Biochemist: The target is a response regulator transcription factor from Alteromonadaceae.

Target sequence: MRILLVDDDPTIIEVFEMHIQHYYKDCFICSATNGIEALEMCRDNTFDLVLTDGKMPKMDGVELSKELKEINYSGVIILLTGYHEMNDGSNLEEFGIAKVLLKPVKLEDVRACIDLVRDKLSSNRQN

Starting minibinder: MAERYSKVELLGMKKEGDKLIFYIKAAGEEAKVTMTENILIVEGLEQLTGTYPAEQFDMVLSAFEDGDKESIVFLLIAILRNIARKKEQ

Predicted starting complex, target first:
């Protein structure tokens, strides 16, 4: 399983990398510090999961998700947001966002997202 | 220097008022890390003793309230390594 972590905070990237690799030995993990870098990486790579912060310099997580949706990117997009209320879930699907995690993010919820994507990949039966 | 803090052993933890207190062993040294919303104080690590801006307090507090010691260890490793990197430049 191939994962892209998108966050401008290196502490968050390091925590997520350590946690994911502790529980999932076969995950390939890349990181990007803004939406522009992440979009470029997605154009050159197939990621099964893109876990992106909502607020980032240059291109934020919502903008990234919309760009990926416009190119029919196959990866699952999950957004991390601080306290931005999400009351109209229909906008998430329109923006290509599969799920939102509210900060402070619990590391067990990161695992739940990975398990959700793994379940989707198994249901497709073509890997 | 940052590589020296790749492992942290959590020896104990408590909350006193608005302070989170962690007793740890890192880089072969026993240390005390005190965290509030704005400030992190490190005592007992020869290279990192000092006062720093708190990072990710809300995430650390959430893990503390859940009793999630594993998450606390991962967070402390990342925080201490980030401090070490900043002190190198």
């Amino acid at each position: 399983m191939r994962i892209l972590l998108v966050d401008d905070d290196p502490t968050i990237i390091e925590v997520f990398e350590m946690h994911i690799q502790h529980y999932y030995k076969d995950c390939f993990i890349c990181s990007a510090t803004n939406g522009i870098e992440a979009l470029e990486m997605c154009r050159d790579n197939t990621f099964d999961l893109v876990l992106t912060d909502g607020k980032m310099p240059k291109m934020d997580g919502v903008e990234l998700s919309k760009e990926l949706k416009e190119i029919n990117y196959s990866g699952v997009i999950i957004l991390l947001t601080g306290y931005h209320e999400m009351n109209d879930g229909s906008n998430l699907e329109e923006f290509g966002i599969a799920k939102v995690l509210l900060k402070p993010v619990k590391l067990e919820d990161v695992r739940a997202c990975i398990d959700l994507v793994r379940d989707k990949l198994s249901s497709n039966r073509q890997n | 220097m940052a590589e020296r803090y790749s492992k942290v052993e959590l020896l104990g933890m408590k909350k006193e008022g608005d302070k989170l207190i962690f007793y740890i062993k890192a880089a072969g040294e026993e240390a005390k890390v005190t965290m509030t919303e704005n400030i992190l104080i490190v005592e007992g690590l020869e290279q990192l003793t000092g006062t720093y801006p708190a990072e990710q307090f809300d995430m650390v507090l959430s893990a503390f309230e859940d009793g999630d010691k594993e998450s606390i260890v991962f967070l402390l490793i990342a925080i201490l390594r980030n401090i070490a990197r900043k002190k190198e430049q």

Structural biologist: Every structure here is predicted, and every binding outcome comes from scoring those structures, not from measurement.

Biochemist: What do the binder edits Q47E and N82Q do?

Structural biologist: The candidate ranks higher and becomes the baseline. In the binder's second helix, N82 only grazes target P10 and T11; the longer glutamine rests against both and hydrogen-bonds to target E14. Loop position 47 makes no consistent contact either way, so glutamine's reach is the likelier, though unproven, explanation.

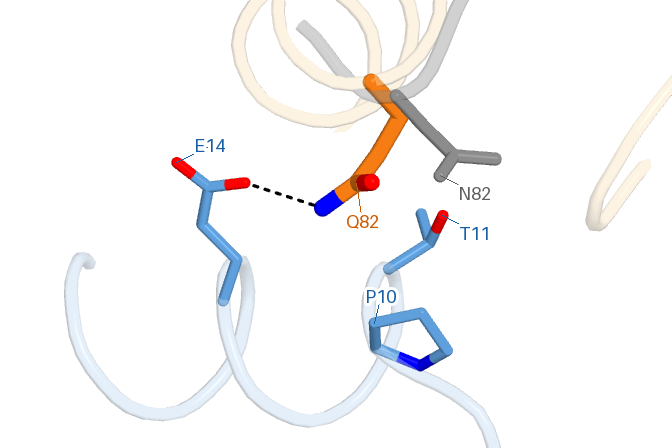
N82Q beside target P10, T11 and E14, with old side chains gray, new ones orange and target residues blue. These views use one predicted model apiece and draw its polar contacts as dashes; the text follows the consensus of the predictions, so the two can differ.

Biochemist: What about M59L with Q82K?

Structural biologist: It ranks far lower, with no reliable binding arrangement predicted. M59, in the first helix, lies against target P104 and L107, where branched leucine may fit less well. Lysine also replaces the amide that bonds to target E14, so either edit could be responsible.

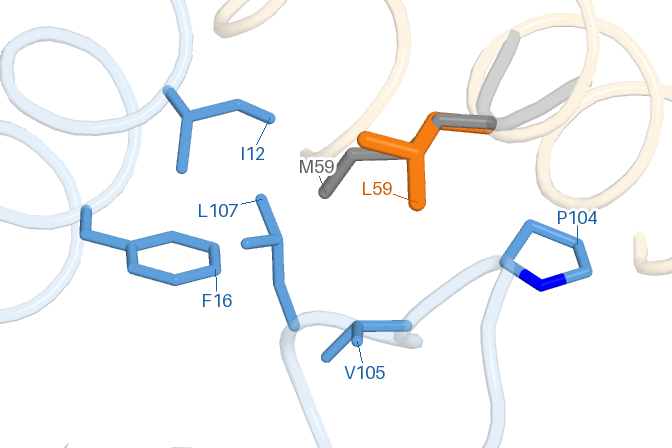
M59L overlaid on the baseline pose, near target P104 and L107.

Biochemist: And Q56H with A78G?

Structural biologist: These are expected to help, and both are kept. Loop residue H56 retains glutamine's hydrogen bond to target D9 and its contact with I12, while adding T11. In the second helix, glycine gives up alanine's packing against target E14 and V15. Binder E55 loses its hydrogen bond to target T11, and M59 its contact with target L107. Perhaps the histidine ring outweighs those losses.

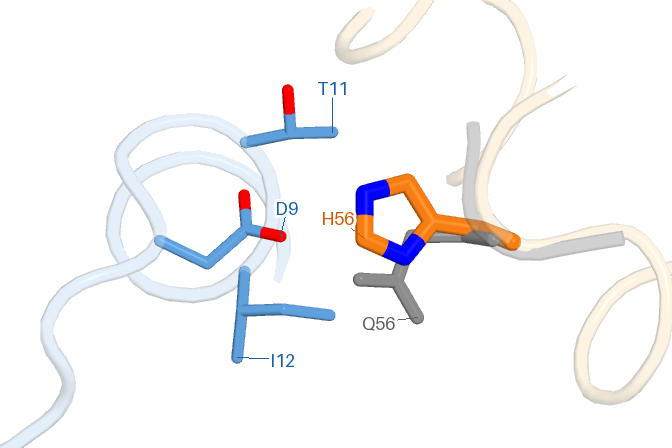
Q56H with target D9, T11 and I12.

Biochemist: How do E55K, G67N and R81K fare?

Structural biologist: The candidate is superior by the score, so all three join the baseline. Loop positions 55 and 67 have no lasting target contact before or after. In the second helix, K81 lies against target E14 and forms a salt bridge, just as arginine does. The contacts leave the gain unexplained.

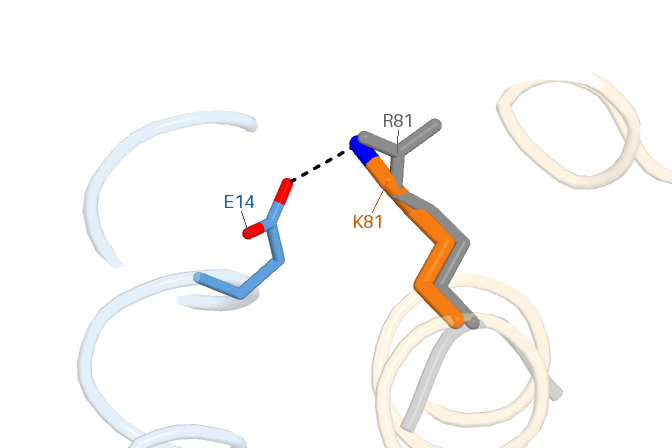
R81K beside target E14.

Biochemist: What happens with E70W and F74H?

Structural biologist: That pair ranks lower and is dropped. Both sit in the second helix. Tryptophan touches target H22 and Y23 but loses glutamate's hydrogen bond to Y23. Histidine keeps phenylalanine's contacts with target M18, H19 and H22 and hydrogen-bonds to H19, yet loses L107. A polar ring may suit this partly greasy patch less well.

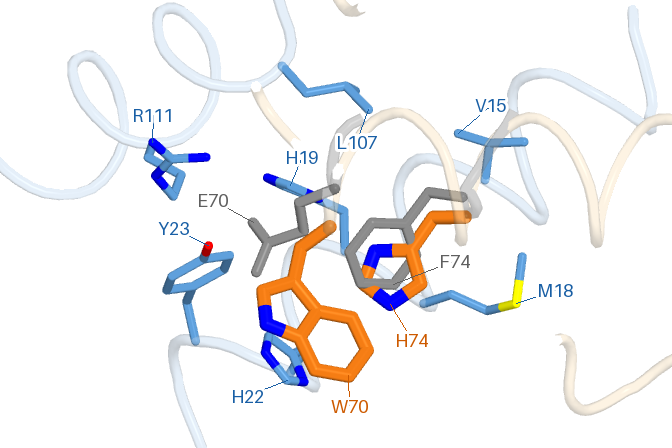
E70W and F74H near target M18, H19, H22, Y23 and L107.

Biochemist: What about L75K and I79L, in the same helix?

Structural biologist: They are expected to hurt badly, and the model cannot place the binder with confidence. L75 sits against target V15, whereas I79 merely brushes target T11. Putting a charge against valine is the more plausible cause.

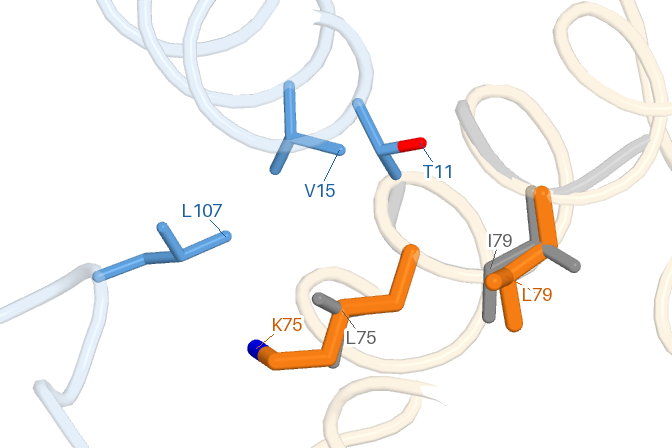
L75K and I79L overlaid on the baseline pose, near target T11, V15 and L107.

Biochemist: Where do D66E and K81A land?

Structural biologist: Far lower than the baseline. In the first helix, E66 preserves aspartate's salt bridge to target K106 but also approaches the negatively charged target E108. Alanine at 81 forfeits a salt bridge to target E14, although binder Q82 regains a hydrogen bond there. Repulsion and the lost charge pair may both matter.

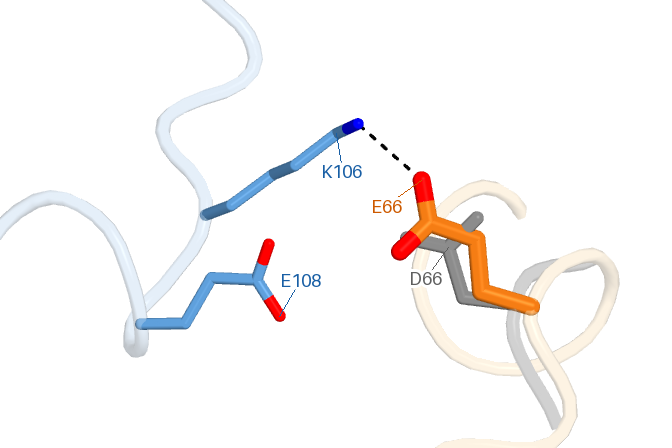
D66E with target K106 and E108.

Biochemist: How about D58E, S62N and L75F?

Structural biologist: This candidate is inferior by the score. In the first helix, E58 meets target P104 as aspartate does, while N62 loosens serine's contact with that proline. F75 keeps target V15 and adds L107, but the extra hydrophobic contact does not bring an overall gain.

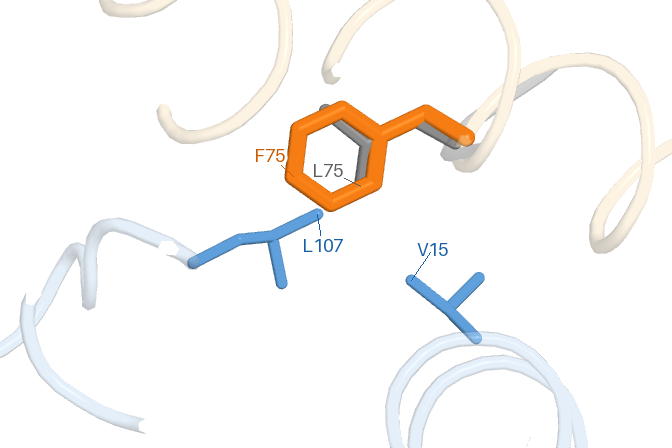
L75F with target V15 and L107.

Biochemist: What comes of M59N with F74S?

Structural biologist: A much lower rank, and no dependable docked structure. In the baseline, M59 covers target P104, and F74 spans target M18, H19, H22 and L107. Smaller, polar replacements probably strip nonpolar packing from both helices at once.

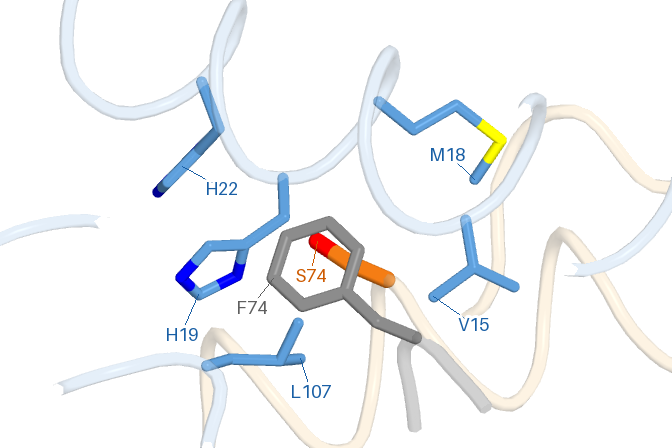
F74S with target V15, M18, H19, H22 and L107.

Biochemist: And D58G with E70I?

Structural biologist: They are expected to hurt. Glycine leaves little contact with target P104. Isoleucine, like tryptophan earlier, touches target H22 and Y23 without the hydrogen bond. In both candidates binder D66 nears target E108 and binder Q82 leaves target P10, suggesting a small shift across the interface.

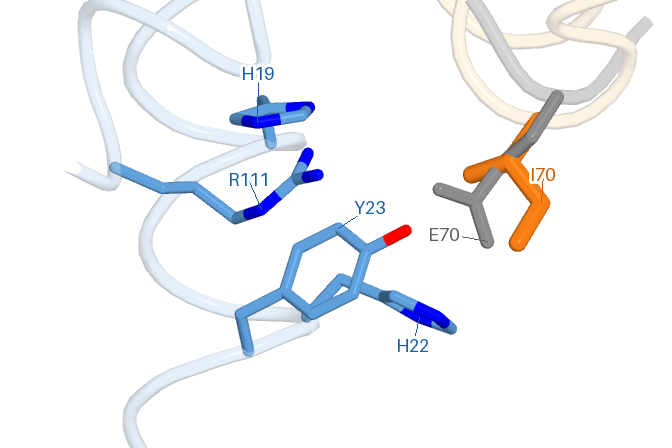
E70I near target H19, H22, Y23 and R111.

Biochemist: What do S62F, E70F and S71K do together?

Structural biologist: The candidate ranks far lower, and its placement is uncertain. Binder S62 and S71, one on each helix, nestle against target P104 and L107 respectively, so large replacements may crowd them. Phenylalanine also cannot supply E70's hydrogen bond to target Y23.

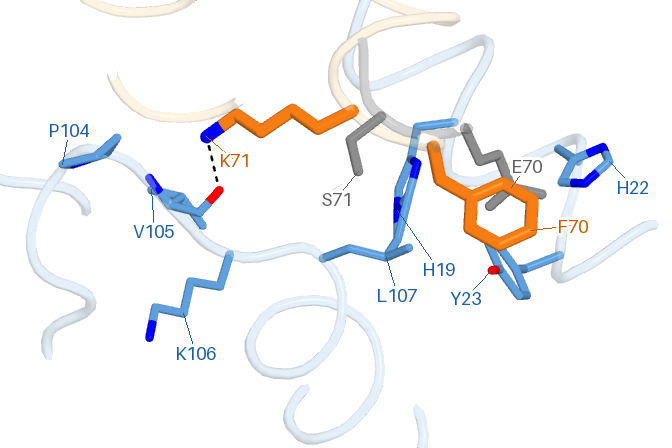
E70F and S71K near target H22, Y23 and L107.

Biochemist: What about E70A and L75E?

Structural biologist: By the score this is far inferior, with no trustworthy complex. Alanine removes the group that bonds to target Y23, and glutamate brings a charge to target V15. Since lysine at 75 also accompanies a large drop, that site probably disfavors either charge.

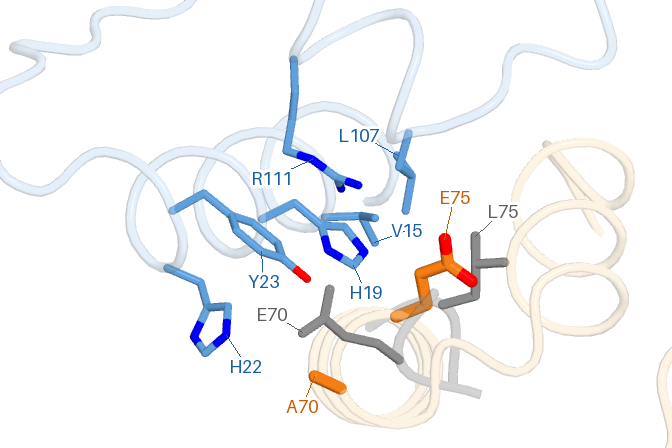
E70A and L75E near target V15, H22 and Y23.

Biochemist: How does M59L do alongside Q82L?

Structural biologist: It ranks much lower, without a convincing bound arrangement. The edits alter the residues touching target P104 and P10. Both M59L candidates fare poorly, but both also replace Q82, so the effects cannot be separated.

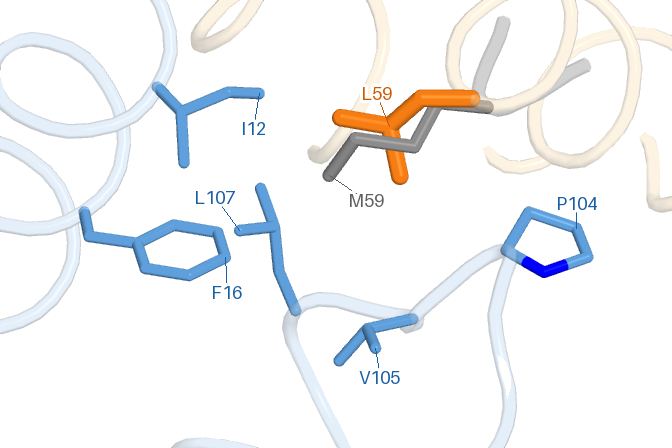
M59L near target I12, F16, P104, V105 and L107.

Biochemist: And D68K with S71K?

Structural biologist: These are expected to hurt greatly. Binder loop residue D68 sits near target E108, so reversing its charge looks attractive, but the binder docks differently. Both lysines form salt bridges to target E17, and K71 trades target L107 for F28, C30 and a hydrogen bond to the I29 backbone. Lysine may not fit where serine does.

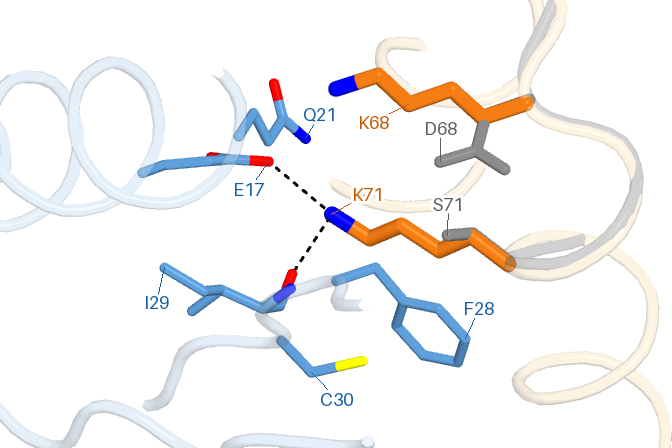
D68K and S71K near target E17, F28, I29 and C30, with the baseline binder overlaid on the candidate's pose.

Biochemist: What about S62T with Q82L?

Structural biologist: The pair ranks far lower. Threonine contacts target K106 instead of P104, while leucine keeps glutamine's contact with target P10. Branching at 62 or losing the amide at 82 could matter, but the contacts do not readily explain so large a drop.

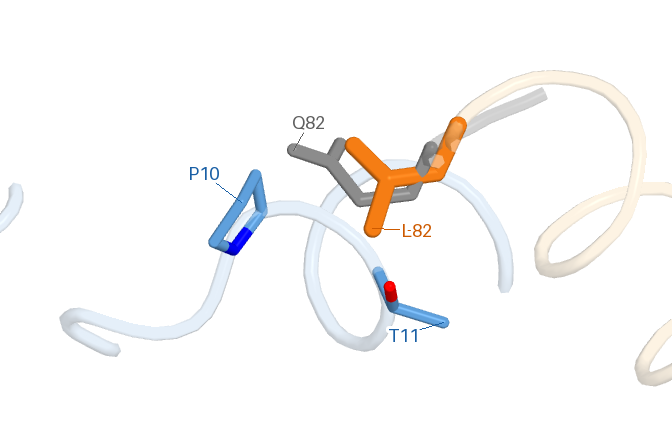
Q82L beside target P10 and T11.

Biochemist: How do M59I, F74M and R85K turn out?

Structural biologist: Far inferior by the score. I59 only skims target P104 and V105. M74 retains target H19 and H22 but loses M18 and L107. In the second helix, K85 keeps arginine's salt bridge to target E14, and binder E70 gains a hydrogen bond to target H22. Thinner hydrophobic packing is the likely cost.

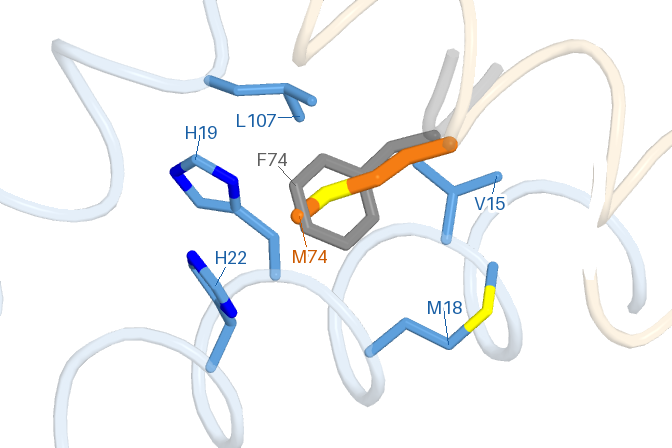
F74M with target V15, M18, H19, H22 and L107.

Biochemist: Which design is best overall?

Structural biologist: The baseline carrying Q47E, E55K, Q56H, G67N, A78G, R81K and N82Q. It ranks far higher than the start, with a confidently predicted interface.

Final sequence: MAERYSKVELLGMKKEGDKLIFYIKAAGEEAKVTMTENILIVEGLEELTGTYPAKHFDMVLSAFEDNDKESIVFLLIGILKQIARKKEQ

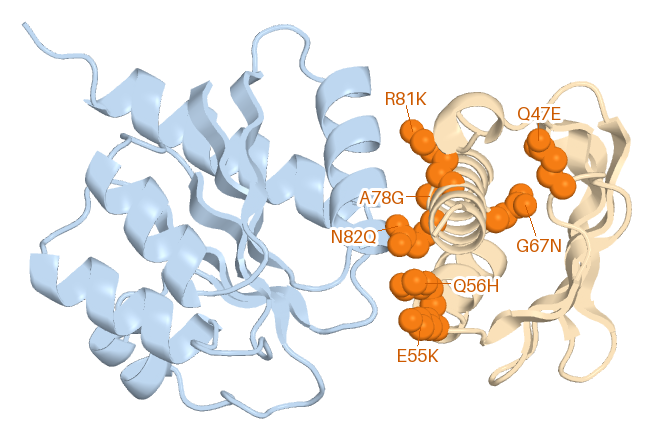
The final complex, with the target pale blue, the binder pale orange and side chains that differ from the start as orange spheres.

Biochemist: So what does this target want from a binder?

Structural biologist: The predictions favor a hydrophobic center: binder F74 across target M18, H19, H22 and L107, L75 on target V15, I77 on target M18, and M59 with D58 on target P104. Small serines at 62 and 71 suit target P104 and L107.

Around that center, they favor polar partners: binder H56 for target D9, E70 for target Y23, D66 for target K106, Q82 by target P10, and positive side chains at 81 and 85 for target E14.

They disfavor charge at 75, larger residues at 62 and 71, replacing M59 or F74, and trading E70's hydrogen bond for hydrophobic contact. Because every candidate combines edits, each single-position preference remains an inference.